# Mutating a minibinder against a Jannaschia DUF3572 protein

Target, a DUF3572 domain-containing protein from Jannaschia (possibly a single domain of it): MKQDDAEVIALNALAWIAGADLLDTFQSSTGVDRDTIRQAAQDPELLGAVLDFVMMDDDWVQGVCRAQSLRHETFLAARAALPGGQSPHWT

Starting design, a minibinder of 91 residues: SKKLLRAAKKIRRKAMKEIKKVEKKLAHFPGEIGLHREVAIVKVPLDVGLAEVKRDVKKGRKKAARQAFREMVLGGAKRLKALKKVVKKLN

Folding the sequences together gives this model.
Amino acid sequence: MKQDDAEVIALNALAWIAGADLLDTFQSSTGVDRDTIRQAAQDPELLGAVLDFVMMDDDWVQGVCRAQSLRHETFLAARAALPGGQSPHWT
Amino acid sequence: SKKLLRAAKKIRRKAMKEIKKVEKKLAHFPGEIGLHREVAIVKVPLDVGLAEVKRDVKKGRKKAARQAFREMVLGGAKRLKALKKVVKKLN
Repeated sequence: MKQDDAEVIALNALAWIAGADLLDTFQSSTGVDRDTIRQAAQDPELLGAVLDFVMMDDDWVQGVCRAQSLRHETFLAARAALPGGQSPHWT
Repeated sequence: SKKLLRAAKKIRRKAMKEIKKVEKKLAHFPGEIGLHREVAIVKVPLDVGLAEVKRDVKKGRKKAARQAFREMVLGGAKRLKALKKVVKKLN
């Protein structure tokens, strides 16, 4: 999966977070402010963090995948194609 | 004001209907990654902007609410109009 394809998935996931009333939870969990979210299209590291946030809850992963007609494997491939996703030591 | 929040809800609702039509047509053009990305990009200011208008109106922040609304219009609804013209020309 190319990074451009993964960015589309993550942008749609960010919109899903806002529409699911999880935007306040996302900002509290990540510390990301409103200006940073508005620039998400220019920030692949933020888009990676969006998918990391979604993966905190299996129901959220299922919701994102259903909204985009994605298999779980495709969602995981999108995370791997974004910055920080290929490091086994994401500690 | 309640009038601004109702207008923001209406803009988001109308824009999402048009976005679904665009997504339906773009499903026939999976290779148009740039256009799929543009669709995802316009969703963000619509959903995030509505959440911000709600918060700013609740806190009595009239200038901030108007700015959030302006960004929904410019980053969302207006950008969607341009996107619809491009997608309409696809064969």

The site on the target is mostly helical. It includes a nonpolar surface made of V8, L11, L14, A15, A18, L23, I37 and A41. The acidic D4, D5, E7, D21 and D24, the basic R34 and R38, and the polar N12 and Q42 complete it, along with G19. The binder approaches mainly with its second helix, with some help from the third.

All structures and outcomes here are computed, and no statement about binding has been checked by experiment. Mutations are always in the binder. Each variant is built from, and compared with, the best design so far, called the incumbent.

## Polar contacts with target N12 and D24

The first variant is K43→S. In the starting design, this lysine on helix 2 forms a hydrogen bond with target N12. Predicted affinity is lower, and the starting design remains the incumbent. Serine makes no lasting contact with the target, probably because it is too short to reach. Other contacts shift too: binder V44 picks up target A15, while binder R37 loses its hydrogen bond to the backbone of target A41.

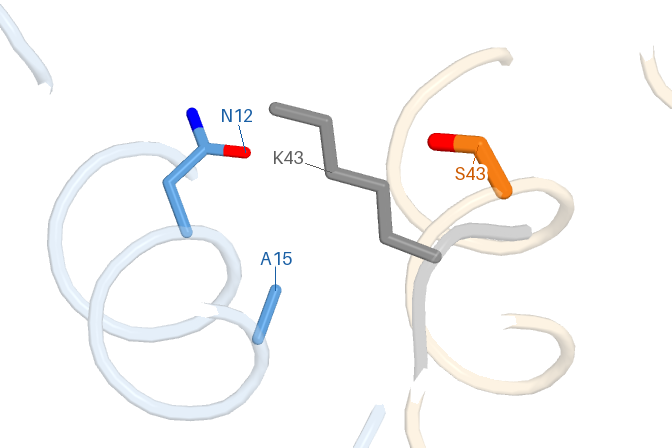
K43→S near target N12 and A15, with the old side chain in gray, the new one in orange and target residues in blue. Dashes in these pictures mark polar contacts in a single prediction; the description keeps to bonds found in a majority of the models.

R55→Y replaces an arginine, farther along helix 2, that forms a salt bridge with target D24. The variant has lower predicted affinity and is set aside. Tyrosine only grazes D24. A likely reading is that the bulky, stiff ring suits this polar spot poorly and offers little in return for the lost pairing.

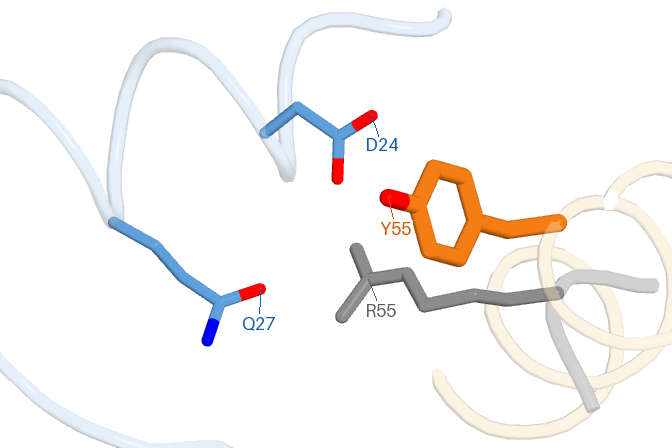
R55→Y beside target D24 and Q27.

## The surface around target V8 and L11

I41→L changes a binder isoleucine that rests against target A41. Predicted affinity is higher, and this variant becomes the incumbent. Leucine keeps the contact with A41 and also reaches target L11, as binder R37 now does. The two side chains are the same size, but leucine branches farther from the backbone and is generally more comfortable in a helix. Either property could help it settle against this nonpolar surface.

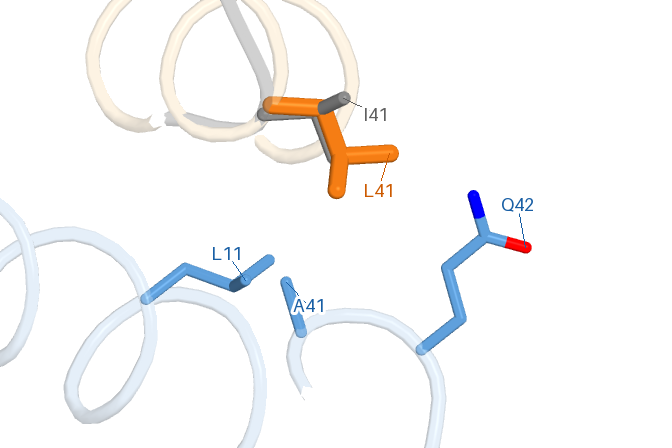
I41→L with target L11, A41 and Q42.

Next is I33→T, where the isoleucine lies against target D4. Predicted affinity is essentially unchanged, so I33 stays. Threonine still touches D4 and adds a hydrogen bond to target D5. At such an exposed, acidic edge, a new hydrogen bond may do little more than replace one with water.

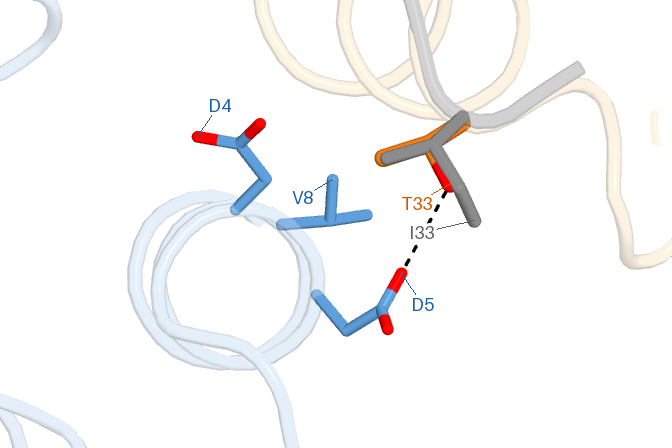
I33→T next to target D4, D5 and V8.

A40→V enlarges a binder alanine that sits on target L11. The result is a much lower predicted affinity, and the alanine is retained. Valine touches both L11 and target N12, but contacts disappear along the helix: binder I33 leaves target D4, binder V44 leaves target L14, and binder V48 leaves target A18. The pattern suggests that the two proteins fit closely here and that the extra methyl groups wedge them apart.

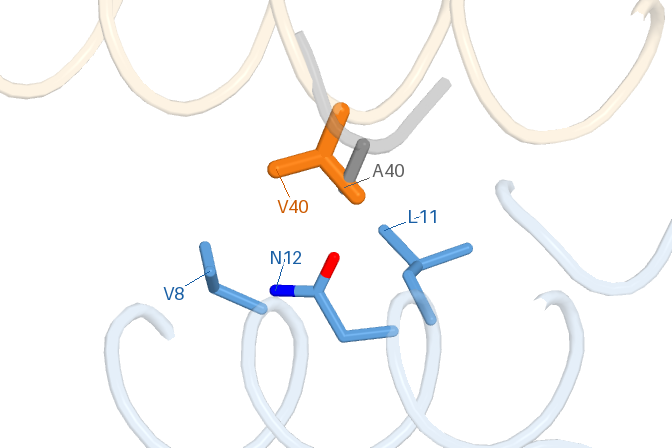
A40→V facing target V8, L11 and N12.

R37→H alters the binder arginine that forms a salt bridge with target E7 and leans on target L11. Predicted affinity falls sharply, and the mutation is dropped. Histidine still touches L11, but its link to E7 is now a hydrogen bond. Binder V44 also loses target L11, and binder V48 loses target A18. Being shorter and mostly neutral, histidine probably cannot match an arginine that lays its chain across a nonpolar surface and puts a full charge beside the glutamate.

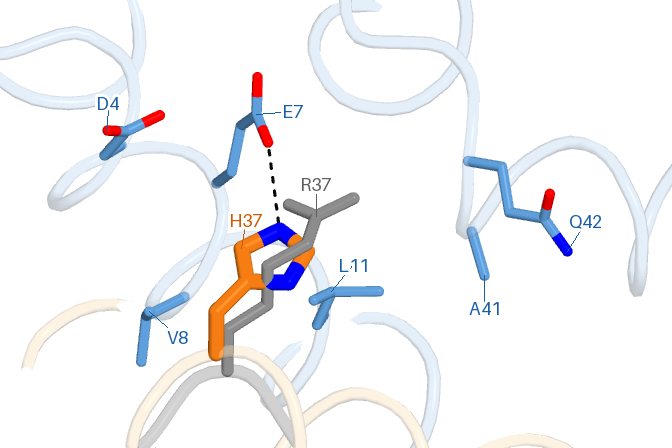
R37→H among target D4, E7, V8, L11, A41 and Q42.

## The target's arginines

D56→Q/E71→K changes two acidic residues at once. Binder D56 on helix 2 forms a salt bridge with target R34, and binder E71 on helix 3 both pairs with and lies against target R38. The double mutant has far lower predicted affinity and is not kept. Q56 has no persistent partner, K71 pairs with target D35, and the packing along helix 2 rearranges. Removing negative charge and adding positive charge beside two arginines is a plausible cause, although the cost cannot be divided between the mutations.

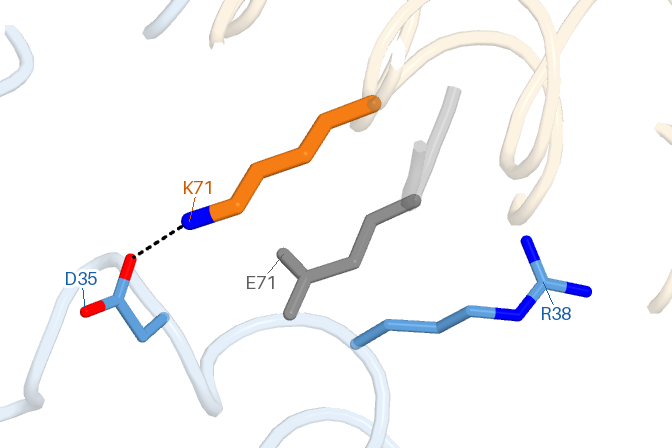
E71→K with target D35 and R38.

## Along helix 2, facing target A15 and E7

D47→E lengthens a binder aspartate that touches target A15. Predicted affinity rises, and E47 joins L41 in the incumbent. The glutamate touches the same alanine. Elsewhere, binder V48 loses target A18, and binder R55 no longer sits close to the like charge of target R34. These contacts do not clearly explain the gain. Glutamate favors a helix more than aspartate does, and its extra methylene may cover the alanine better.

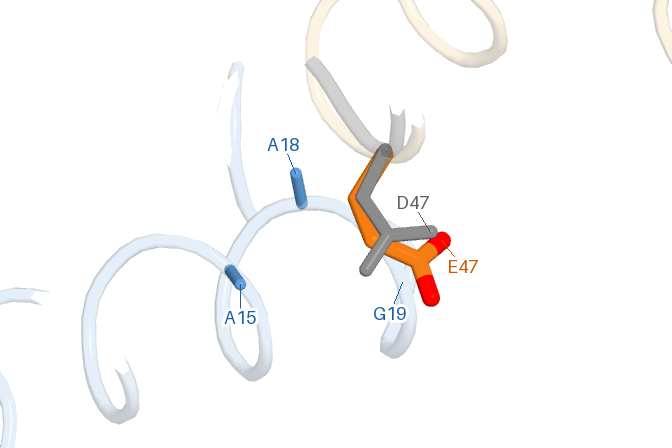
D47→E near target A15, A18 and G19.

R37→H is now tried on this incumbent. Here the arginine pairs with target E7, lies across target V8 and L11, and donates a hydrogen bond to the backbone of target A41. Again predicted affinity is lower, though by less than before, and R37 stays. Histidine keeps the packing on V8 and L11 and forms a hydrogen bond with E7, but the salt bridge and the backbone bond are gone. Binder V44 once more loses L11. The loss in both backgrounds supports the idea that arginine's charge and reach matter here.

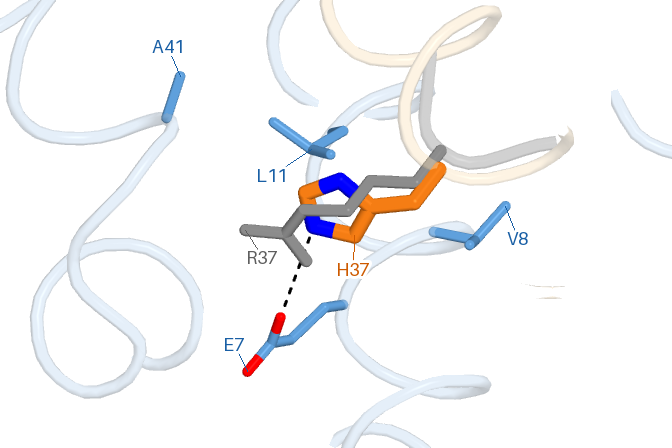
R37→H with target E7, V8, L11 and A41.

## Around target A18, L23, D24 and R34

R12→H/A51→V combines a mutation on helix 1, where R12 has no regular contact with the target, with one at a helix 2 alanine that touches target L23. Predicted affinity holds about level, and neither mutation is carried forward. H12 also stays clear of the target. V51 touches target A18 as well as L23, and binder V48 gains L23. There seems to be more room here than at position 40, but filling it brings no evident benefit in this pair.

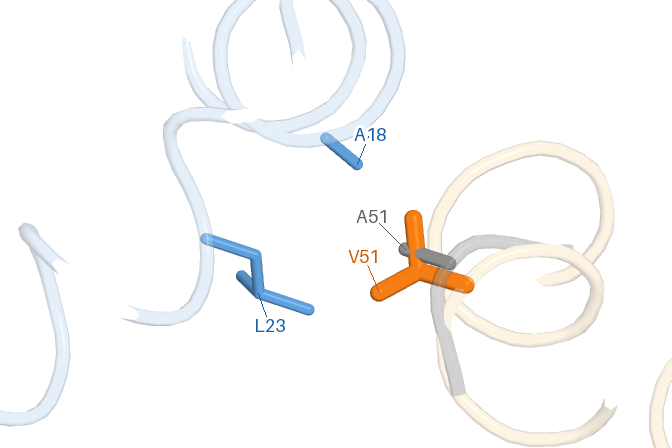
A51→V beside target A18 and L23.

A64→N changes a helix 3 alanine whose backbone forms a hydrogen bond with target R34. There is no appreciable change in predicted affinity, and the incumbent stands. Asparagine makes the same backbone bond, which presumably explains why the side chain matters little. Binder R55 moves near R34 and stops packing against target D24, without an obvious penalty.

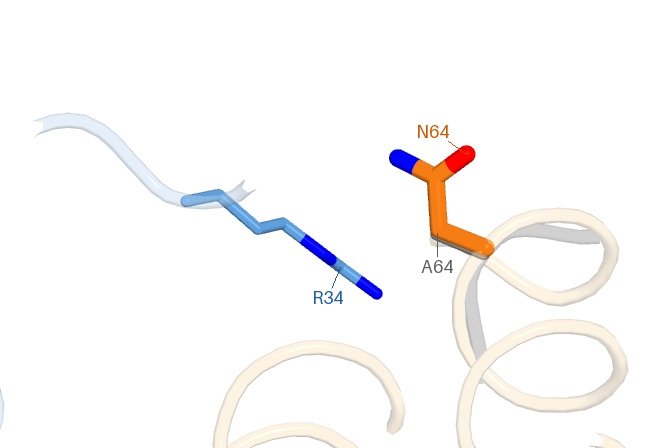
A64→N and target R34.

E47→G removes the binder side chain that rests on target A15. With it, predicted affinity goes down, so the glutamate is kept. Glycine loses A15 and only brushes target A18. It leaves the surface uncovered and tends to loosen a helix, and either effect could account for the decline.

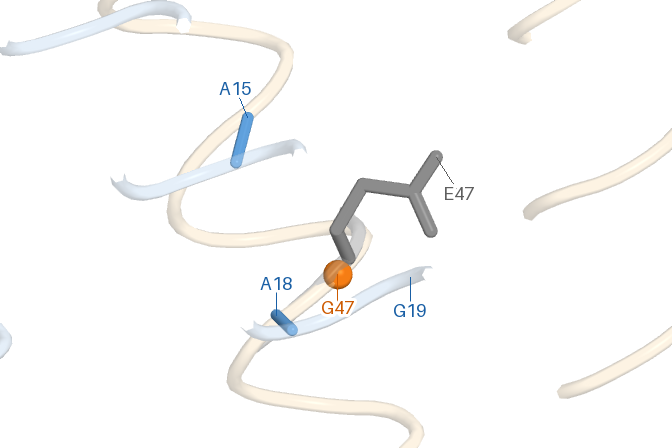
E47→G near target A15, A18 and G19.

E52→K/R55→P replaces two charged residues of helix 2. Binder E52 lies against target R34 and forms salt bridges with both R34 and R38, while binder R55 touches and pairs with target D24. Predicted affinity is lower for this pair, which is discarded. K52 still lies against R34 but pairs with target D35, and P55 makes only glancing contact with R34. Binder E71 also loses its hold on target R38. Placing a lysine beside the arginines is a likely cost, but the proline's share is not separated out.

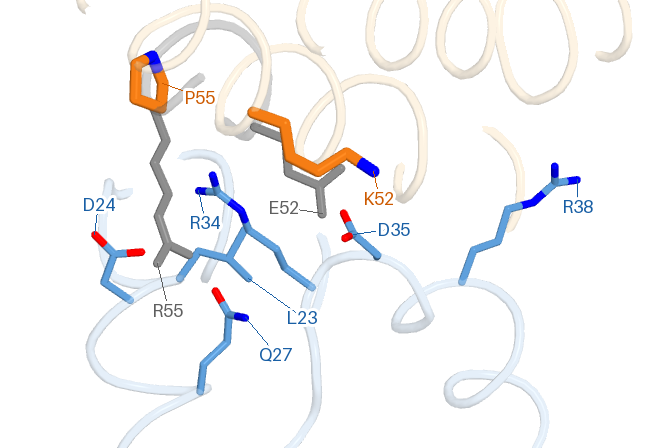
E52→K/R55→P among target L23, D24, Q27, R34, D35 and R38.

P45→Y/R55→Q changes a helix 2 proline that has no stable target contact, together with the arginine paired with target D24. This variant has higher predicted affinity and takes over as the incumbent, adding Y45 and Q55 to L41 and E47. Y45 lies against target R38, and Q55 forms a hydrogen bond with D24. Binder V44 gains target A15 and binder V48 trades target I37 for L23, while binder L41 loses target L11.

Several explanations are possible. Removing a proline from the middle of a helix restores a backbone hydrogen bond donor, and an aromatic ring is a good partner for arginine. Glutamine keeps a polar link to D24 without bringing positive charge near target R34. Neither mutation is tested alone, so the credit belongs to the pair.

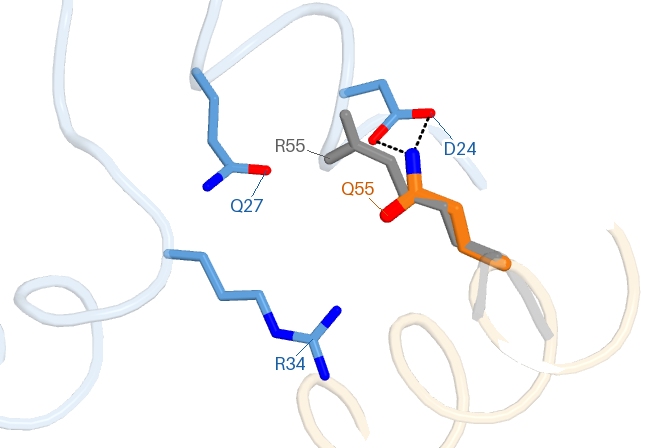
R55→Q with target D24, Q27 and R34.

## The middle of helix 2 and its polar flank

A40→V/E47→T changes the binder alanine on target L11 and the glutamate that now spans target A15 and A18. Predicted affinity drops steeply, and both mutations are rejected. V40 again touches target L11 and N12, while T47 reaches only A18. Binder K43 loses its hydrogen bond to N12, and binder V48 shifts from target L23 to I37. Since A40→V alone caused a large loss earlier, crowding at position 40 is the main suspect. The threonine's own effect is unknown.

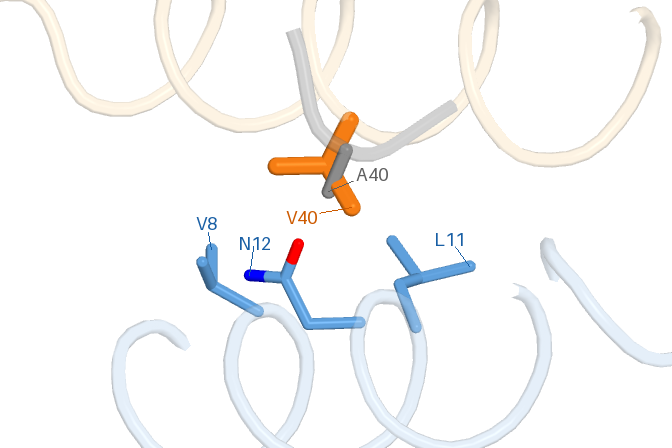
A40→V facing target V8, L11 and N12.

E47→Y puts an aromatic ring in place of that same glutamate over target A15 and A18. Predicted affinity comes out about the same, and E47 remains. Tyrosine touches A15 and target G19, while binder V44 loses A15 and binder K54 loses a salt bridge to target D21. The position apparently does not require a negative charge. Taken with the aspartate and glycine results, this suggests that it favors a side chain long enough to cover the surface and reasonably at ease in a helix.

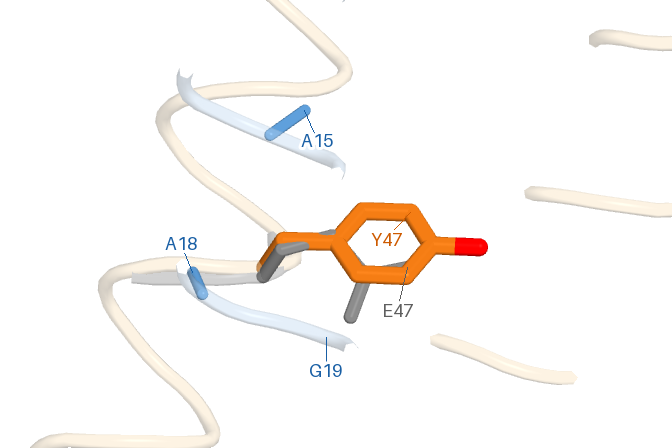
E47→Y over target A15, A18 and G19.

Q55→P replaces the binder glutamine that forms a hydrogen bond with target D24. The mutation leaves predicted affinity roughly where it was and is not adopted. Proline has no sustained target contact. Binder K54 loses its salt bridge to target D21, and the backbone of binder A64 regains its bond to target R34. The link to D24 thus looks dispensable in this background, perhaps with the helix tolerating proline near its end. This also points toward E52→K as the costlier half of the earlier pair, although the backgrounds differ.

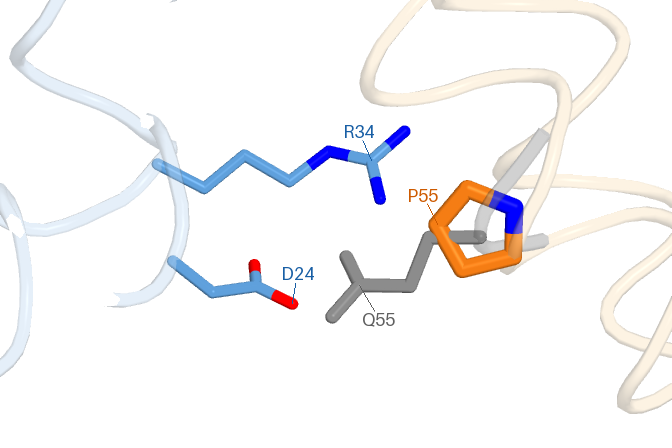
Q55→P with target D24 and R34.

K43→Q changes the binder lysine that bonds to target N12. Predicted affinity is little different, and the lysine stays. Glutamine only skims target N12 and A15, so the hydrogen bond itself does not seem essential. The earlier loss with serine may owe more to its short length or weaker helix preference, which the contacts cannot settle.

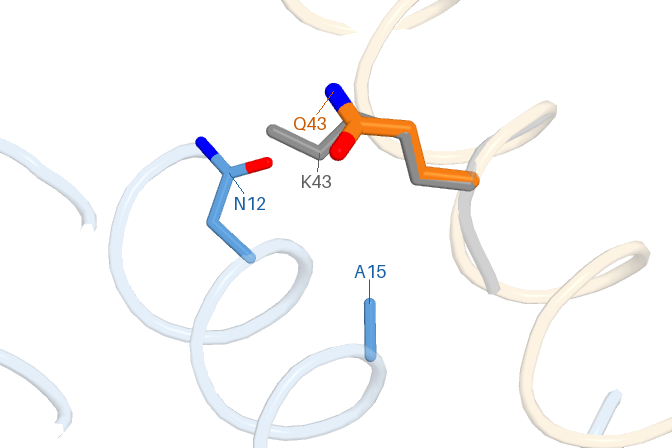
K43→Q near target N12 and A15.

## What the target wants from a binder

The best design overall carries I41→L/P45→Y/D47→E/R55→Q. Its predicted affinity is much higher than that of the starting design, and its interface is modelled with confidence.

Final sequence: SKKLLRAAKKIRRKAMKEIKKVEKKLAHFPGEIGLHREVALVKVYLEVGLAEVKQDVKKGRKKAARQAFREMVLGGAKRLKALKKVVKKLN

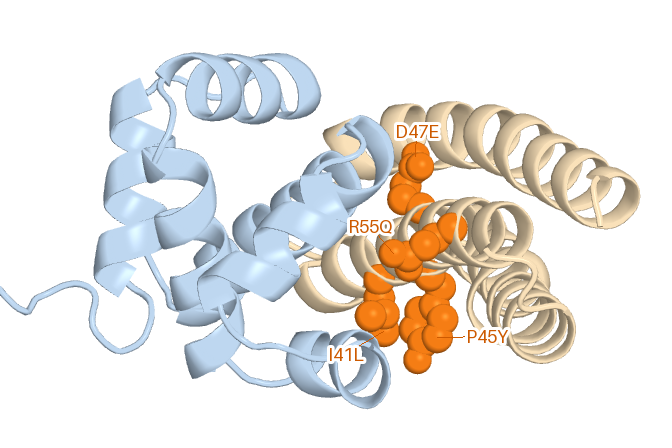
The final complex, with the target in pale blue, the binder in pale orange and the side chains that differ from the start as orange spheres.

The predictions favor a helix lying close along the target's nonpolar surface. Binder A40 sits on target L11 and is best kept small. Binder V44 covers target L11, L14 and A15, and binder V48 meets target L23, though neither valine was varied. Leucine is preferred to isoleucine at binder position 41, even though it has no steady target contact in the final model. Position 47 favors a longer side chain, such as glutamate or tyrosine, over target A15.

On either side of this surface, the predictions favor complementary charge. Binder R37 pairs with target E7 while lying on L11. Binder E52 and D56 pair with target R34, E52 also pairs with R38, and E71 rests against R38. The evidence for these acids comes from double mutants, as does that for Y45 against R38, which helped together with Q55.

Binder positions 33, 51 and 64 appear more forgiving. Position 43 accepts lysine or glutamine, and position 55 accepts glutamine or proline. The predictions argue against valine at 40, histidine at 37, serine at 43, glycine at 47, tyrosine at 55, and trading the acids that face the target's arginines for neutral or positive residues.